Client: My target is Salmonella typhimurium superoxide dismutase [Cu-Zn] 1: ENTLTVKMNDALSSGTGENIGEITVSETPYGLLFTPHLNGLTPGIHGFHVHTNPSCMPGMKDGKEVPALMAGGHLDPEKTGKHLGPYNDKGHLGDLPGLVVNADGTATYPLLAPRLKSLSELKGHSLMIHKGGDNYSDKPAPLGGGGARFACGVIEK

My starting nanobody is: EVQLVESGGGLVQAGGSLRLSCAASGFTFSDYEMDWYRQAPGKQRVVVASIYIFGTTYYSNSVKGRFTISRDNAKNTVYLQMNSLKPEDTAVYYCAASNYDYYRDGYKDYWGQGTQVTVSS

Where do they meet?

Consultant: The structures and outcomes here are all computed, not measured. Numbering runs sequentially along each chain, without an antibody scheme. The binder's E33, D35, S50 and Y52 gather around target K79, while its I53 and F54 lie against the target loop at N53. CDR3 reaches target K61, V66, L69 and R149. Each mutant is compared with the baseline, the best design so far.

Client: What about R to D at position 104? That CDR3 arginine only grazes target P142.

Consultant: Predicted affinity falls. D104 sits near target D138, and the two negative charges probably repel. Binder Y102 also loses its contact with target V66.

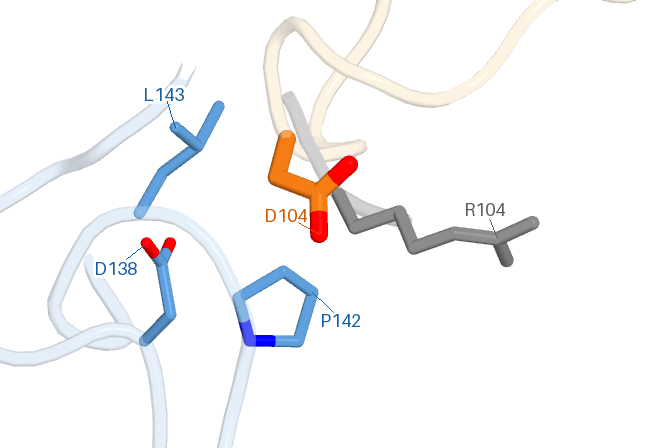
R to D at position 104, with the old side chain gray, the new one orange and target D138, P142 and L143 blue. Throughout, dashed lines are the polar contacts of just the one model drawn; a bond that most other predictions lack is treated as absent in the text.

Client: And G to D at position 55 with Y to E at position 100? G55 has no stable partner, while Y100 rests on target L69, G72 and R149 and makes a backbone hydrogen bond to K61.

Consultant: This mutant is a poorer predicted binder. The pose shifts and E100 forms a salt bridge with target K61, while D55 finds no partner. The charge pair may not repay the lost ring packing, though either swap could be responsible.

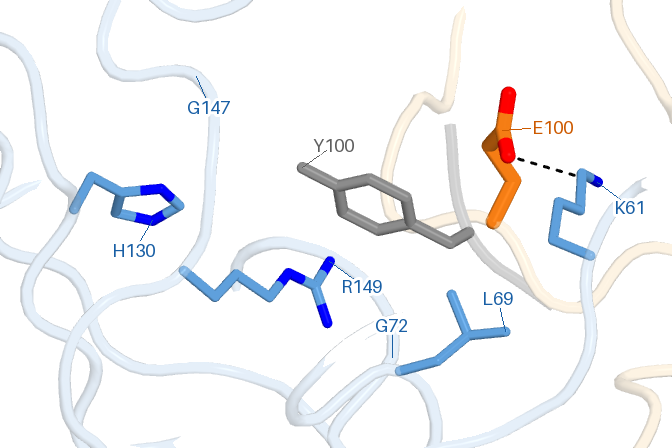
Y to E at position 100, with target K61, L69, G72 and R149.

Client: What does Y to N at position 52 do? This CDR2 tyrosine lies against target T52 and hydrogen-bonds to K79.

Consultant: It is expected to reduce affinity greatly. No reliable pose emerges, so there are no new contacts to describe. Asparagine can hydrogen-bond, but presumably lacks the reach and broad surface of the ring.

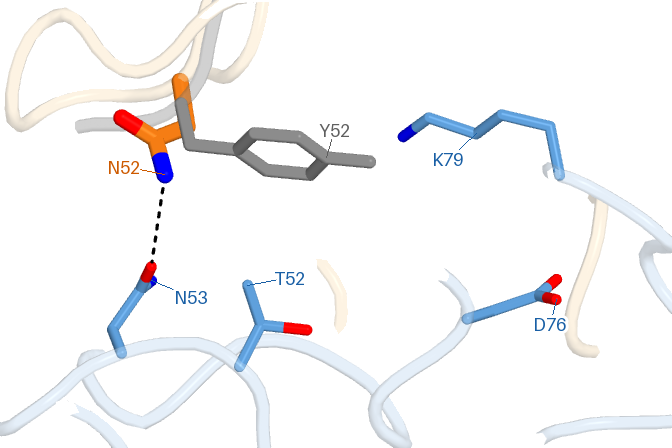
Y to N at position 52, with target T52, N53, D76 and K79.

Client: Suppose we combine N to W at position 99 with D to K at position 101. Both original residues just brush the target around K61.

Consultant: Predicted affinity falls. In a shifted pose both new side chains lie against target K61, which puts the positive K101 beside another lysine. Binder E33 also loses its salt bridge to target K79. Repulsion and the indole's bulk could each contribute.

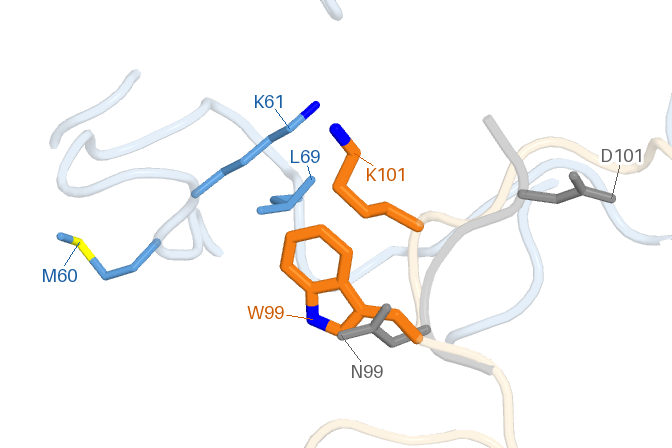
N to W at position 99 and D to K at position 101, with target M60, K61 and L69 and the old binder overlaid on the new pose.

Client: How about I to T at position 53 and Y to W at position 58? I53 touches target N53, and Y58 lies against target E78 and K79.

Consultant: That is a far poorer predicted binder, with no trustworthy placement on the target. Threonine offers less nonpolar surface and tryptophan needs more room, so either might spoil the fit of CDR2.

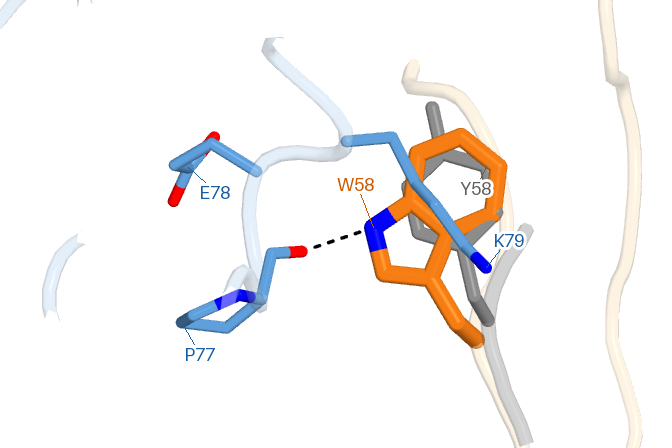
Y to W at position 58, with target P77, E78 and K79.

Client: And S to D at position 50 with Y to E at position 102? S50 hydrogen-bonds to target K79, and Y102 leans on target V66.

Consultant: The pair is expected to reduce affinity, so the starting design remains the baseline. D50 gains a salt bridge to target K79, but binder E33 and D35 lose theirs, suggesting that a third acid merely competes for one lysine. E102 lies on target G147 and A148, perhaps because a carboxylate is a poor partner for valine.

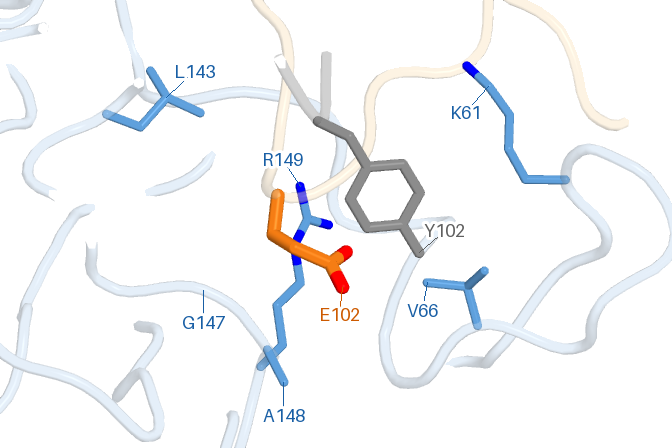
Y to E at position 102, with target V66, G147, A148 and R149.

Client: What about N to E at position 99 with Y to F at position 100? N99 skims target M60, K61 and L69, and Y100 rests on L69, G72 and R149, with its backbone bond to K61.

Consultant: Predicted affinity rises sharply, and both swaps enter the baseline. The pose shifts, setting F100 against target G72 and G73, while E99 has no stable partner. Binder V47 meets target E78, F54 meets M70, and T56 hydrogen-bonds to the G124 backbone. Some contacts go, including the hydrogen bond from binder Y52 to target K79. Glycines leave the backbone exposed, which may suit a flat, nonpolar ring, but neither swap can take the credit alone.

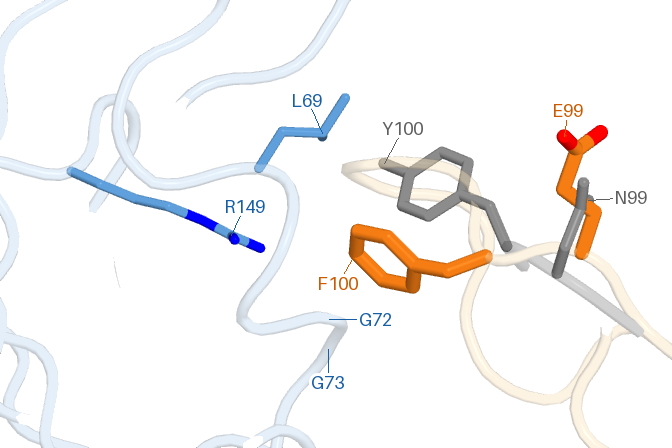
Y to F at position 100 and N to E at position 99, with target L69, G72, G73 and R149 and the old binder overlaid on the new pose.

Client: From there, what of T to N at position 56 and F to E at position 100? T56 bonds to the target's G124 backbone and touches H125, while F100 covers the two glycines.

Consultant: This mutant is a much poorer predicted binder. N56 hydrogen-bonds to the backbone of target T52 and G124, and E100 to T52 and the G73 backbone. The added bonds probably fail to repay the cost of stripping water from more polar groups, particularly a carboxylate.

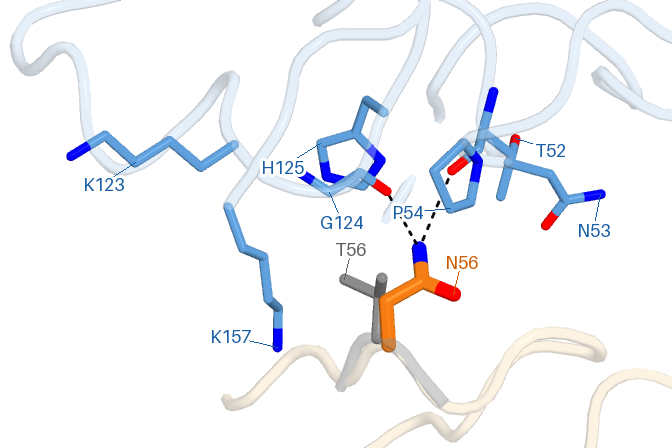
T to N at position 56, with target T52, G124 and H125.

Client: And E to L at position 99 with D to G at position 105? E99 has no lasting contact, and D105 now lies against target L143.

Consultant: Together they are expected to enhance affinity, and both are carried forward. L99 also lacks a stable partner, and G105 only grazes L143, so the contacts explain little. Removing an acid from beside a leucine might help, as might a change in the loop's flexibility.

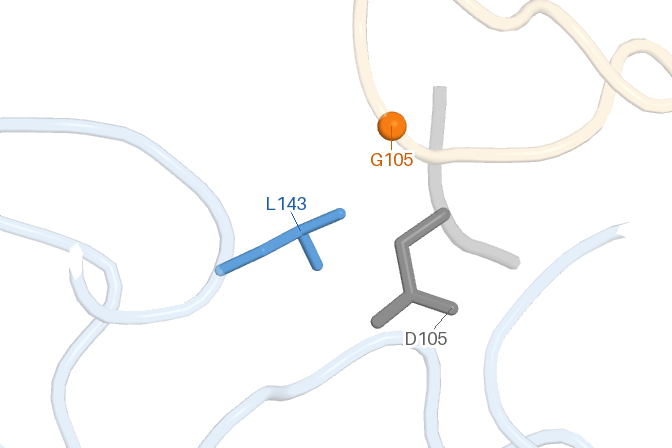
D to G at position 105, with target L143 and the old binder overlaid on the new pose.

Client: What happens with Y to L at position 52 and Y to N at position 107? Y52 now rests on target T52 and H125, and Y107 hydrogen-bonds to that same threonine.

Consultant: Predicted affinity falls steeply. L52 keeps target T52 but loses H125, and N107 holds on to nothing. Binder V47, F54 and T56 also lose their respective links to target E78, M70 and the G124 backbone. The shorter side chains seem unable to fill the tyrosines' space.

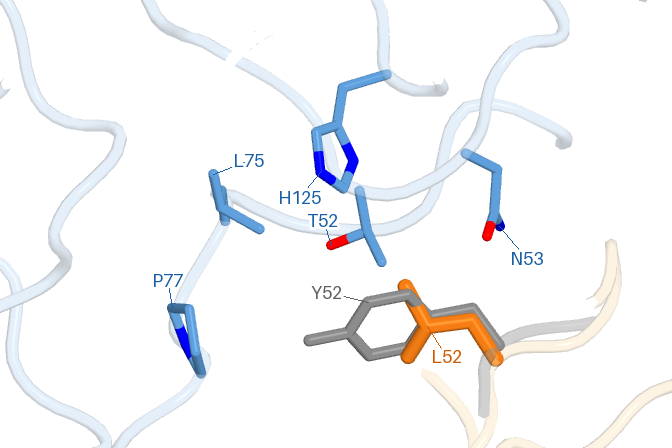
Y to L at position 52, with target T52, L75, P77 and H125.

Client: What about K to Y at position 108? In the baseline, that lysine has no regular target partner.

Consultant: It is a slightly better predicted binder and becomes the baseline. Y108 has no such partner either, but binder D101 gains a salt bridge to target K61. The small benefit is probably indirect, perhaps through the way CDR3 sits.

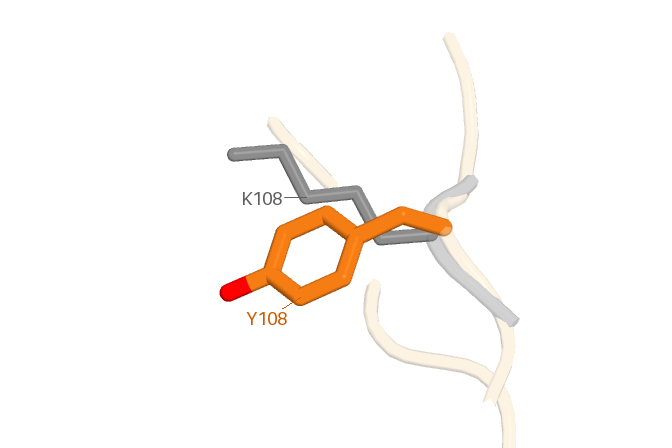
K to Y at position 108, with no target residue near enough to draw.

Client: And L to E at position 99 with F to Y at position 100? L99 makes no stable contact, while F100 touches target L69, G72 and G73.

Consultant: These swaps are expected to reduce affinity. Y100 keeps the glycines but not L69, E99 finds no partner, and binder I53 and T56 lose some packing. The hydroxyl may fit this patch poorly, though the restored charge at 99 could also matter.

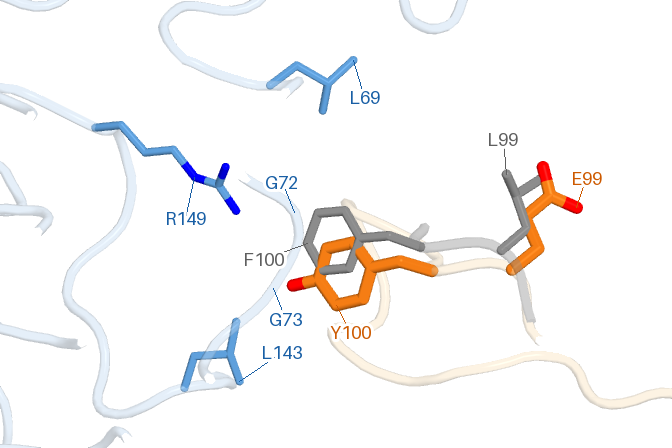
F to Y at position 100 and L to E at position 99, with target L69, G72 and G73.

Client: How does G to W at position 55 fare? The glycine is only just in reach of target K157.

Consultant: Predicted affinity is about the same, and the baseline stays. W55 makes no lasting contact, so its ring probably faces solvent. A few CDR3 contacts disappear without evident cost.

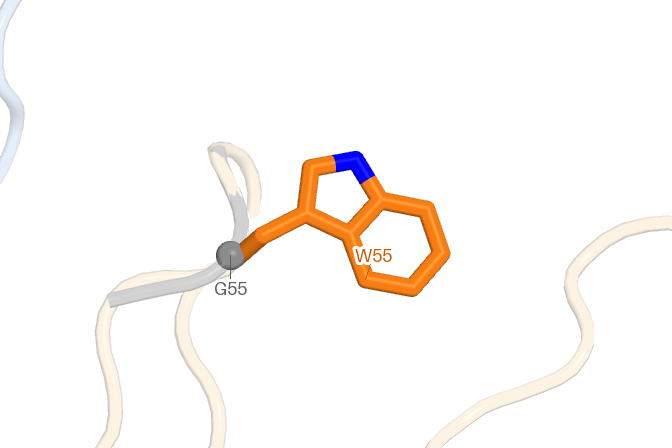
G to W at position 55, with no target residue close enough to show.

Client: What about Y to L at position 52 with Y to W at position 102? Y52 sits on target T52 and H125, and Y102 on target V66, L69 and R149.

Consultant: The result is a far poorer predicted binder, with no dependable pose. Every mutant lacking Y52 fares badly, which casts suspicion on the leucine, but the larger ring at 102 is not cleared.

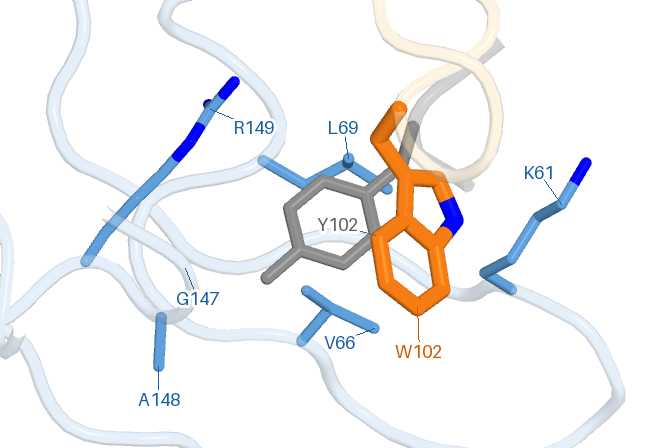
Y to W at position 102, with target V66, L69 and R149.

Client: And D to Y at position 101? That aspartate has the salt bridge with target K61.

Consultant: Predicted affinity is essentially unchanged, so D101 stays. Y101 lies against target K61 and L69, and binder Y103 gains contacts with target G81, while binder E33 loses its bridge to target K79. New packing may roughly offset the lost charge pairs.

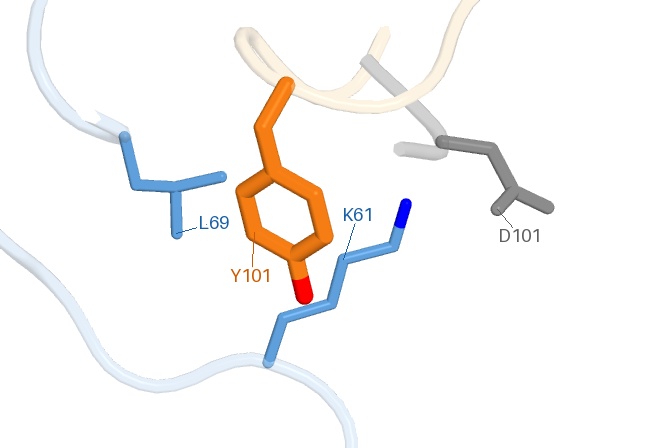
D to Y at position 101, with target K61 and L69 and the old binder overlaid on the new pose.

Client: Which design comes out best overall?

Consultant: The one with N to L at position 99, Y to F at position 100, D to G at position 105 and K to Y at position 108. It is a far better predicted binder than the start, with a confidently modelled interface.

Its sequence is: EVQLVESGGGLVQAGGSLRLSCAASGFTFSDYEMDWYRQAPGKQRVVVASIYIFGTTYYSNSVKGRFTISRDNAKNTVYLQMNSLKPEDTAVYYCAASLFDYYRGGYYDYWGQGTQVTVSS

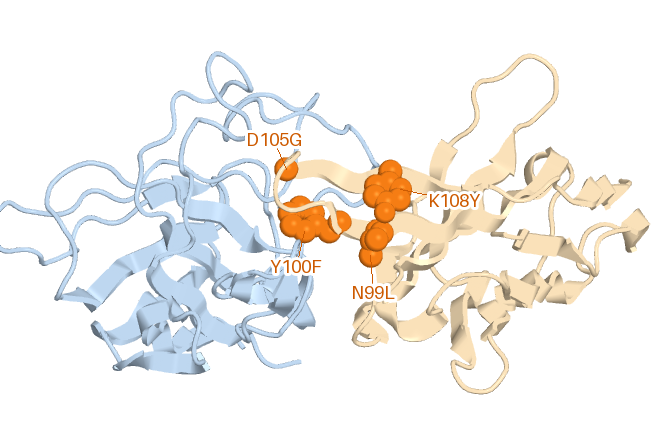
The whole final complex, with the target pale blue, the binder pale orange and the side chains that differ from the start as orange spheres.

Client: So what does this target want from a binder?

Consultant: The predictions favor aromatic packing: binder Y52 on target T52 and H125, F54 on N53 to S55 and M70, F100 on L69, G72 and G73, and Y102 on V66, L69 and R149. Of these, only Y52 is supported by a swap made alone. Around the rings, binder T56 and Y107 hydrogen-bond to the target backbone, and E33 and D35 pair with target K79. Position 101 accepts either an acid or tyrosine beside target K61. L99 and G105 are favored as a pair, and Y108 slightly, despite little direct contact.

The predictions argue against shrinking Y52 or placing an acid near target D138. Less certainly, since these swaps come in pairs, they also disfavor glutamate at 100 or 102, lysine beside target K61 and a third acid around target K79. An extra hydrogen bond or salt bridge is not enough in itself to raise predicted affinity.